Engineer: One glutamate in the middle of this site is ringed by binder side chains, from an arginine to an aspartate. The target is a RelE/ParE family toxin of a type II toxin-antitoxin system from Polaromonas sp., and the binder is a nanobody.

Target: MAGIKPALHSPQASVDIENTIDYYLVEAPHMVEHFVDALENAIAHIQRSPGTGSPRYAVELNIPGLQFWTLANFPFSLFYMEHDDHLWVVRLVHMSRDIPPSLQAGVV

Starting nanobody: EVQLVESGGGLVQAGESLRLSCAASGSISSYRFLGWYRQPPGKQREGVAAIVRQDWIGYAESVKGRFAISKANAKNTVYLQMNSLRPEDTAVYYCKVSLGDDDYWGQGTQVTVSS

Predicted complex (target, then binder):
């Protein structure tokens, strides 16, 4: 069992997460805790098993190594890349939105 | 049985600041949600700010950049710093915490902002 890498967030991913929490705080306050649980479970999953994400958009967007993992019971996908010493969380994207433009800004 | 007591409300002029406090009867490090809500006159109660799972913080768009939620676990107290207050911030402010599936609410503290 290889060492678990820390998950670091791009500035854009941090804003995505904050905006989502803000949305639920106003529109469905009872869902805020559930969203955070799903988010943290997804982050823990990619830390344990970074190679299990879907690479579906990596070729299309020409971003080698890009993977995503969808949050349980929420319409959001956590986009990430594995680096040598950490996981880089690129974006949190609502599944109904177009993917390409929002991801290019978060790639480091 | 969780008891919450809000304090720090009052009458202030637009542009001034207030700091609300919410003292909890139990350890706030046990709560998965710590938040502030407000009920403007004649309107429904709305979310203002929250700390979720002790780490994640959210704000209503109308207060971002002006309000700051914080906590002091040693004092079992949640705070809301309200800067650059506006007449539309006038409301009864309520503290809410969640433990498991149960929500607990304070009695509220009035904030009135005059122009």

What surrounds that glutamate?

Analyst: All structures and binding outcomes here are computational predictions, not measurements. Numbering is sequential along each chain, with no antibody scheme. The glutamate is the target's Glu33, on a helical surface that mixes acidic and hydrophobic residues. The binder's Arg32 and Arg53 pair with acids there, its Trp56 lies against nonpolar side chains, and its Tyr59 and Lys64 hold target Asp22.

Engineer: What do the binder mutations R32G and V52I do?

Analyst: They are expected to help, and this design becomes the parent. Position 32, in CDR1, gives up salt bridges to target Glu33 and Asp37, while Ile52 in CDR2 keeps valine's contacts. Binder Phe33 now reaches target Leu25 and Val32, and binder Arg53 pairs with Glu33. Removing a long side chain may let its neighbours settle closer, though either mutation could be responsible.

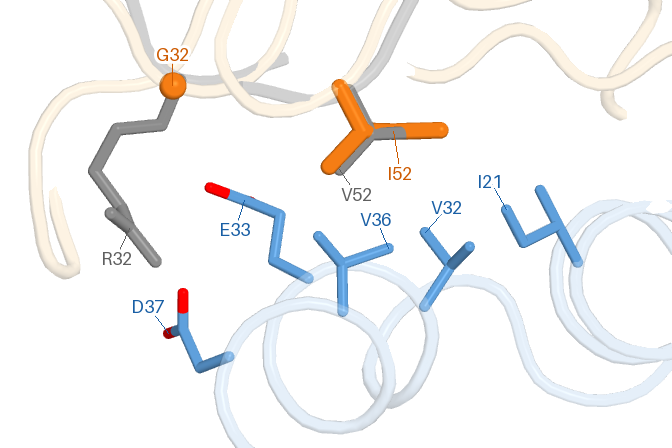
R32G and V52I near target Val32, Glu33, Val36 and Asp37, with old side chains gray, new ones orange and target residues blue. Dashes in these pictures mark polar contacts in a single prediction; the text counts only contacts that most of the models share.

Engineer: And I52L, R53S and I57W, all in CDR2?

Analyst: The predicted effect is strongly negative. Leu52 packs as isoleucine does, and Trp57 stays peripheral. Ser53 hydrogen-bonds to target Glu40 but loses arginine's packing and its salt bridges to Glu33 and Asp37. Binder Trp56 also loses its bond to Glu40. Removing a positive charge from this acidic patch is the likeliest cost.

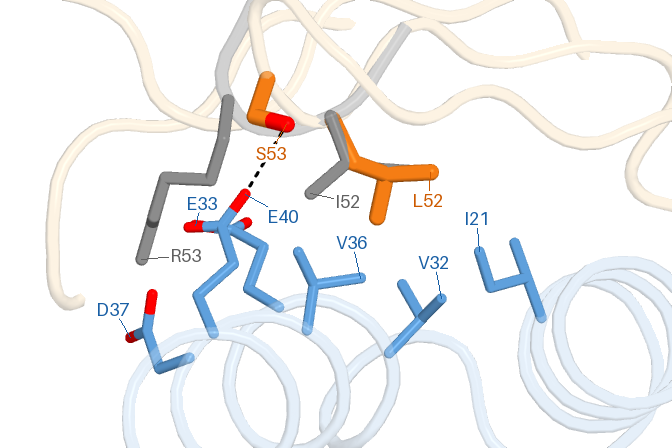
I52L and R53S beside target Val32, Glu33, Val36, Asp37 and Glu40.

Engineer: How about F33V, I52V and I57K?

Analyst: That design is less likely to bind, by the model. Binder Val33 cannot reach target Leu25 and Val32 as the ring does, Val52 loses target Glu33, and binder Ala50 comes off Leu25. Lys57 hardly engages. Shrinking both nonpolar side chains probably leaves this patch underfilled.

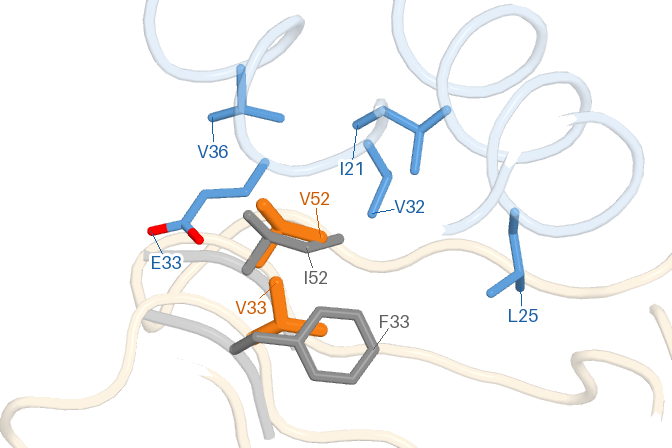
F33V and I52V with target Leu25, Val32, Glu33 and Val36.

Engineer: What happens with A50I and R53Y?

Analyst: The calculation strongly disfavors them, and yields no reliable bound arrangement to inspect. In the parent, Ala50 of CDR2 rests on target Leu25 and Arg53 pairs with acids. Isoleucine may crowd the first spot, and tyrosine cannot supply the charge at the second.

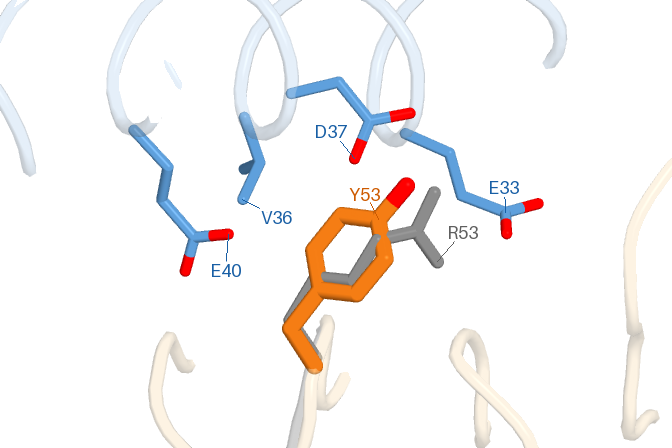
R53Y laid onto the parent's pose, near target Glu33, Val36, Asp37 and Glu40.

Engineer: Take G32K with F33V.

Analyst: The pair is expected to reduce affinity. Binder Lys32 forms salt bridges with target Glu33 and Asp37, while Arg53 trades Glu33 for Glu40. However, binder Val33 loses target Leu25 and Val32, and Ala50 and Ile52 each lose packing. The added ion pairs apparently do not repay the looser fit.

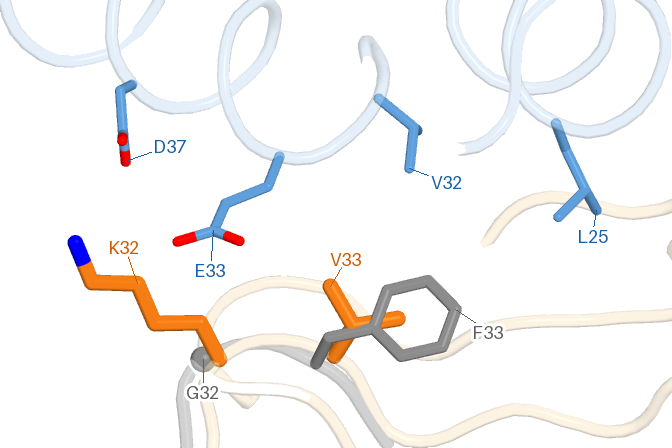
G32K and F33V facing target Leu25, Val32, Glu33 and Asp37.

Engineer: What about A50S and R53H?

Analyst: They are expected to hurt. Ser50 still rests on target Leu25, but brings a hydroxyl to a nonpolar contact. His53 replaces arginine's salt bridges with hydrogen bonds to target Asp37 and Glu40, and binder Phe33 leaves target Glu33. Histidine is mostly neutral, so it probably complements these acids less well.

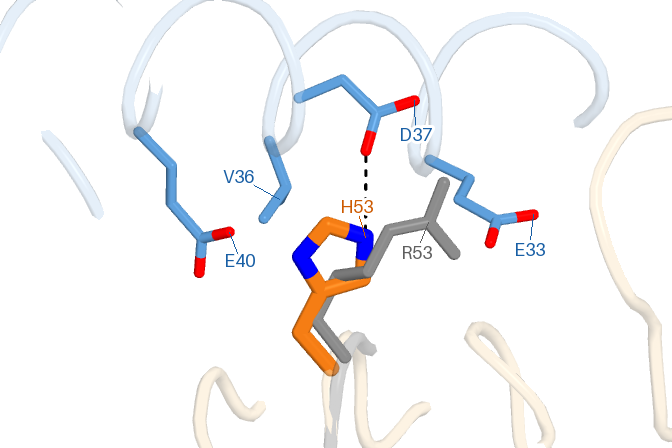
R53H among target Glu33, Val36, Asp37 and Glu40.

Engineer: And A50V with Y59P?

Analyst: That design is far less likely to bind, by the model, and has no trustworthy placement. The parent's Tyr59 makes a backbone hydrogen bond with target Asp22. Proline lacks an amide hydrogen and could distort that stretch, while branched Val50 may crowd target Leu25. Both explanations are inferences.

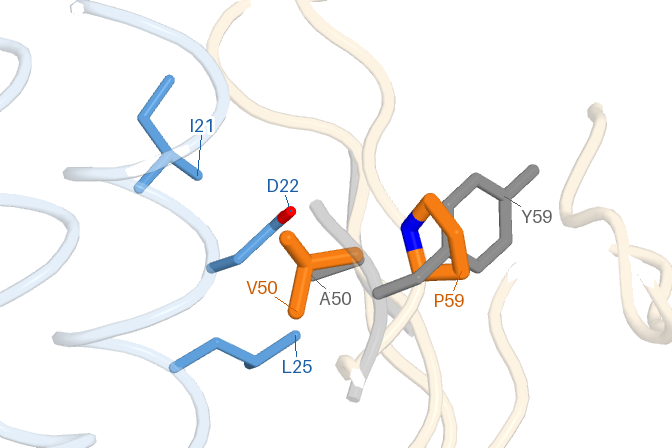
A50V and Y59P laid onto the parent's pose, by target Ile21, Asp22 and Leu25.

Engineer: How do G32R, F33L and A50G fare?

Analyst: The predicted effect is negative. Binder Arg32 regains salt bridges to target Glu33 and Asp37, and Arg53 again swaps Glu33 for Glu40. Leu33 only grazes the target, and Gly50 nearly loses target Leu25. Once more, extra charge seems a poor trade for nonpolar packing in this pose.

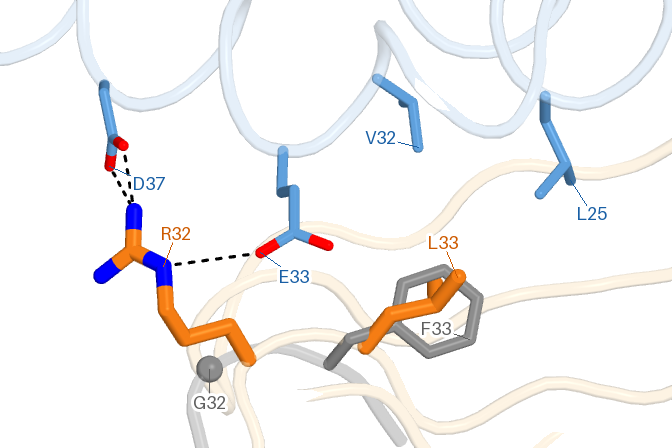
G32R and F33L near target Leu25, Val32, Glu33 and Asp37.

Engineer: What comes of W56F and S98N?

Analyst: They are expected to reduce affinity sharply. Phe56 in CDR2 keeps target Ile21 and Val36 but loses His9, Ile17, Leu39 and the indole's hydrogen bond to Glu40. Asn98 in CDR3 bonds to target Glu33, yet binder Phe33 and Ala50 leave Leu25 and Arg53 loses a salt bridge. The smaller ring may fit this pose poorly, or Asn98 may unsettle it.

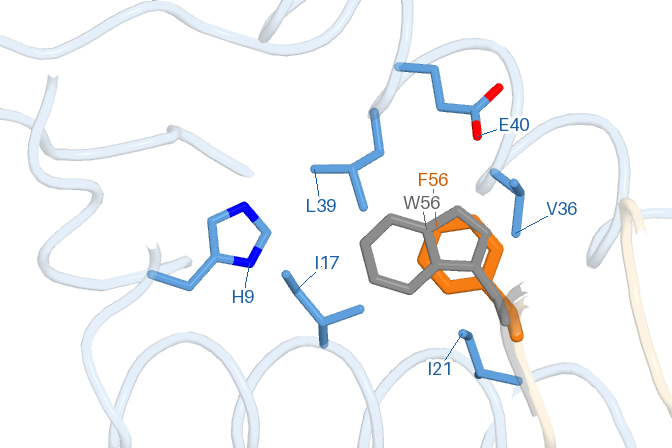
W56F with target His9, Ile17, Ile21, Val36, Leu39 and Glu40.

Engineer: Next are Q54M and I57K.

Analyst: This pair is favored by the calculation and makes the new parent. Gln54 has no lasting contact, whereas Met54 lies against target Glu40 and Ile43. Lys57 gains a backbone hydrogen bond to target Glu18. The binder seems to shift: Trp56 bonds to target Ser14, Arg53 pairs with Glu40, Ile52 trades Val32 and Glu33 for Ile21, and Phe33 leaves Leu25. Methionine's flexible nonpolar chain plausibly suits Ile43, but the credit cannot be divided.

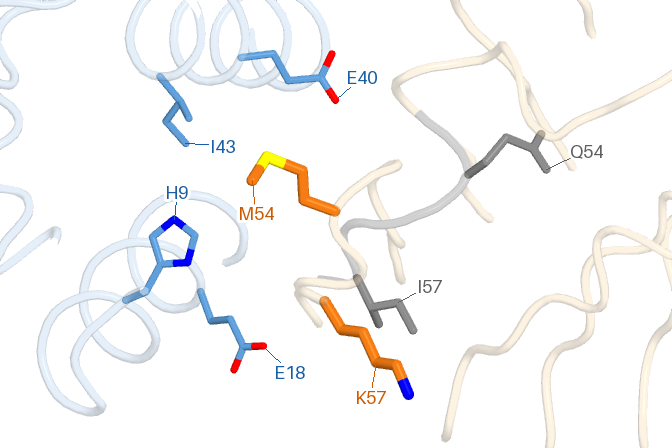
Q54M and I57K near target His9, Glu18, Glu40 and Ile43.

Engineer: What about Y59W, S98Y and G100D?

Analyst: They are expected to hurt badly. Trp59 keeps the backbone bond to target Asp22, and Tyr98 adds contacts with target His34 and Asp37. Asp100 in CDR3 finds no partner, and its neighbour Asp101 now sits near target Asp37. Repulsion between an acidic loop and an acidic surface may outweigh the new contacts.

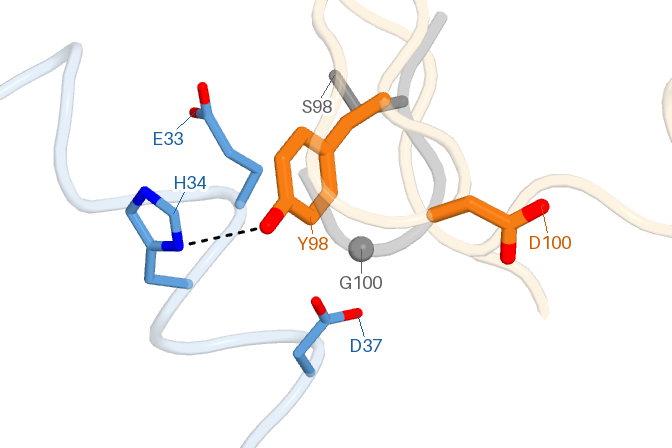
S98Y and G100D beside target Glu33, His34 and Asp37.

Engineer: And S30D, W56F and D103E?

Analyst: The predicted effect is positive, so all three pass into the parent. Phe56 keeps target His9, Ser14, Ile17 and Glu18 but loses Leu39, Ile43 and the Ser14 hydrogen bond. Asp30 in CDR1 has no steady partner, and Glu103 in CDR3 remains near the like-charged target Glu33. Binder Gly100 gains a backbone bond to target Asp37, while Ser98 leaves Glu33. These contacts do not clearly explain the gain.

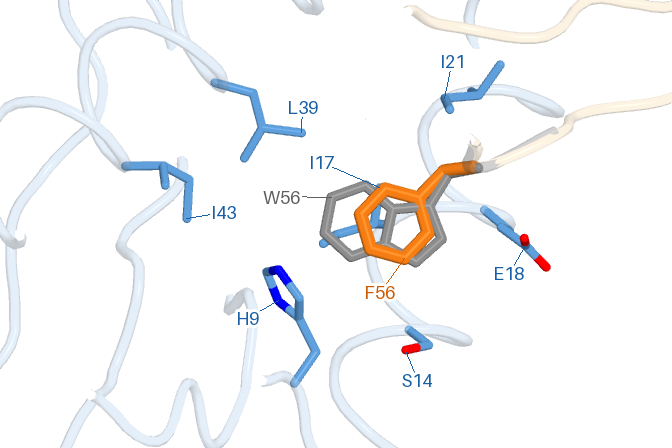
W56F with target His9, Ser14, Ile17, Glu18, Leu39 and Ile43.

Engineer: What do G32K and D55G do here?

Analyst: Predicted binding is about unchanged, and the parent stays. Where glycine only brushes the surface, binder Lys32 pairs with target Asp37 and Glu40, but Gly100 loses its bond to Asp37. Position 55 in CDR2 has no steady contact either way. The gain and loss may cancel.

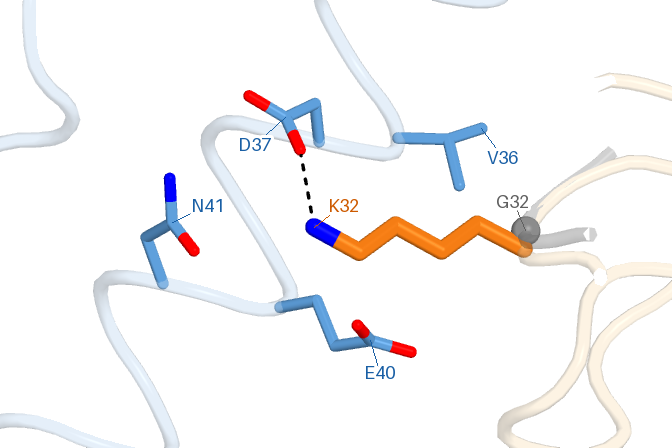
G32K near target Val36, Asp37, Glu40 and Asn41.

Engineer: And G32K with F33V and L99T?

Analyst: The calculation is essentially indifferent. Lys32 pairs with target Asp37 as binder Gly100 lets go, Thr99 in CDR3 sits clear, and Ala50 loses target Leu25. Binder Val33 keeps target Val32 and Glu33. This parent's Phe33 no longer reaches Leu25, which may explain why valine is now tolerated.

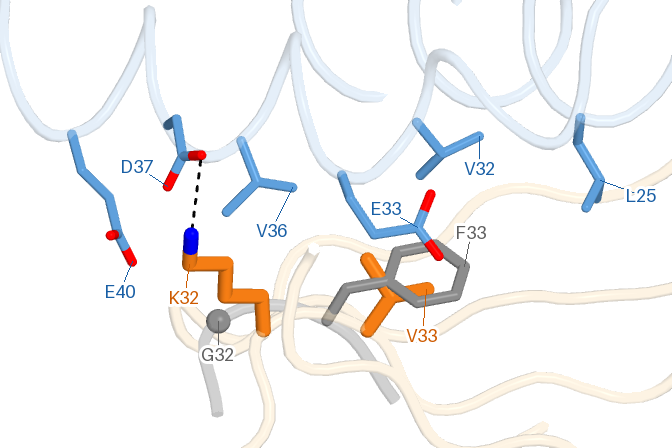
G32K and F33V facing target Leu25, Val32, Glu33 and Asp37.

Engineer: How about S29A, Y31A and G100D?

Analyst: The design is much less likely to bind, by the model. Binder positions 29 and 31 have no steady target contact, though they could shape CDR1. Asp100 loses glycine's backbone bond to target Asp37, and binder Tyr37 and Ala50 leave target Leu25. Both rounds with G100D fare poorly, which suggests repulsion without isolating it.

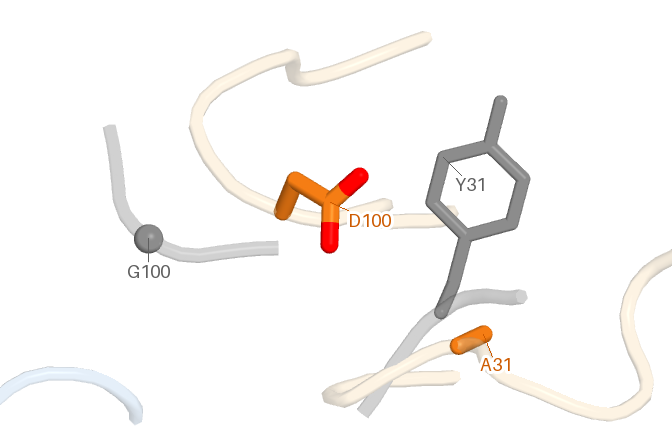
G100D and Y31A, with the old binder laid onto the new pose and no target residue close enough to draw.

Engineer: What if G32K, F33V and D55G come together?

Analyst: The predicted effect is neutral. Lys32 lies along target Glu33 and Val36 and pairs with Asp37, Val33 keeps the ring's partners, and Gly55 stays clear. Binder Ser98 touches target Glu33, but Gly100 again loses Asp37. Lysine seems to replace one contact to that acid with another.

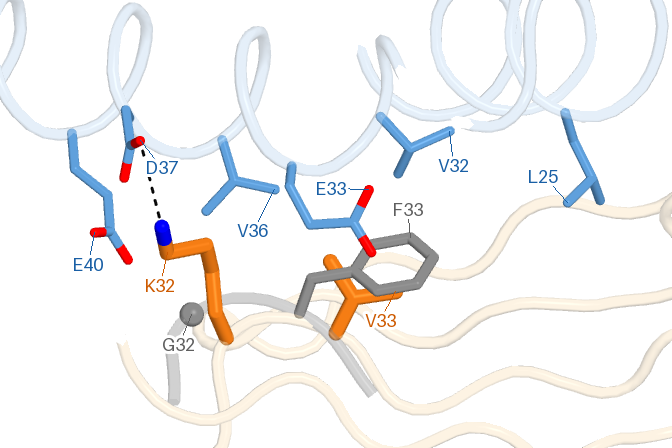
G32K and F33V with target Val32, Glu33, Val36 and Asp37.

Engineer: And F56W with G100S?

Analyst: Expected affinity hardly moves, so neither is kept. Trp56 recovers target Leu39, Ile43 and the Ser14 hydrogen bond, and Ser100 preserves the backbone bond to target Asp37. Either ring seems acceptable in this pose, so W56F may not be the source of the earlier gain.

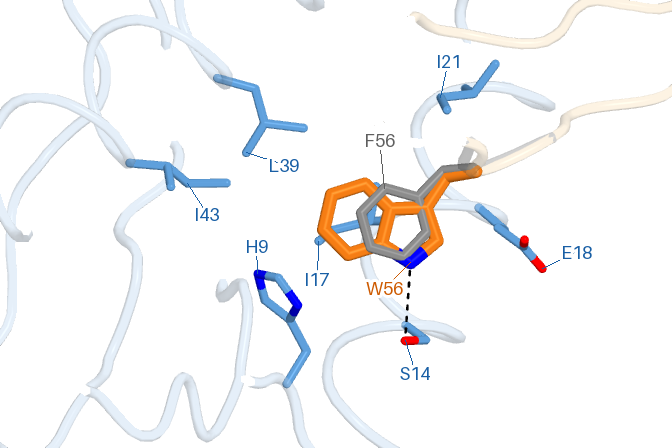
F56W with target His9, Ser14, Ile17, Glu18, Leu39 and Ile43.

Engineer: Which design comes out best overall?

Analyst: The parent from round twelve, carrying S30D, R32G, V52I, Q54M, W56F, I57K and D103E. It is far more likely to bind than the start, by the model, and its predicted interface is confident.

Final nanobody: EVQLVESGGGLVQAGESLRLSCAASGSISDYGFLGWYRQPPGKQREGVAAIIRMDFKGYAESVKGRFAISKANAKNTVYLQMNSLRPEDTAVYYCKVSLGDDEYWGQGTQVTVSS

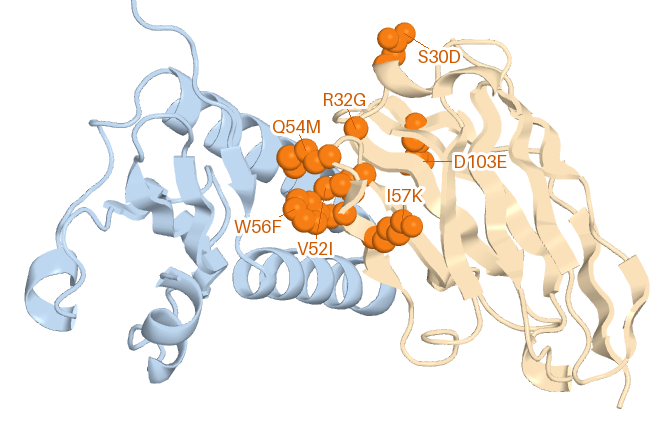
The whole final complex, with the target pale blue, the binder pale orange and side chains that differ from the start as orange spheres.

Engineer: So what does this target want from a binder?

Analyst: The predictions favor a CDR2 that covers its nonpolar patches: Ile52 on target Ile21 and Val36, Met54 on Leu39 and Glu40, and an aromatic ring at 56 against His9 and Ile17. Small Ala50 and framework Tyr37 cover target Leu25, and a nonpolar residue at 33 meets target Val32.

Around that packing, they favor positive charges facing acids: binder Arg53 with target Glu40, Lys64 with Asp22, and Lys96 with Glu33. Backbone hydrogen bonds tie binder positions 57, 59 and 100 to target Glu18, Asp22 and Asp37, with glycine or serine acceptable at 100.

They disfavor designs that replace Arg53, put a branched residue at 50 or proline at 59, or add aspartate at 100, although each of these comes with other mutations. Extra salt bridges from position 32 bring no predicted gain in these combinations.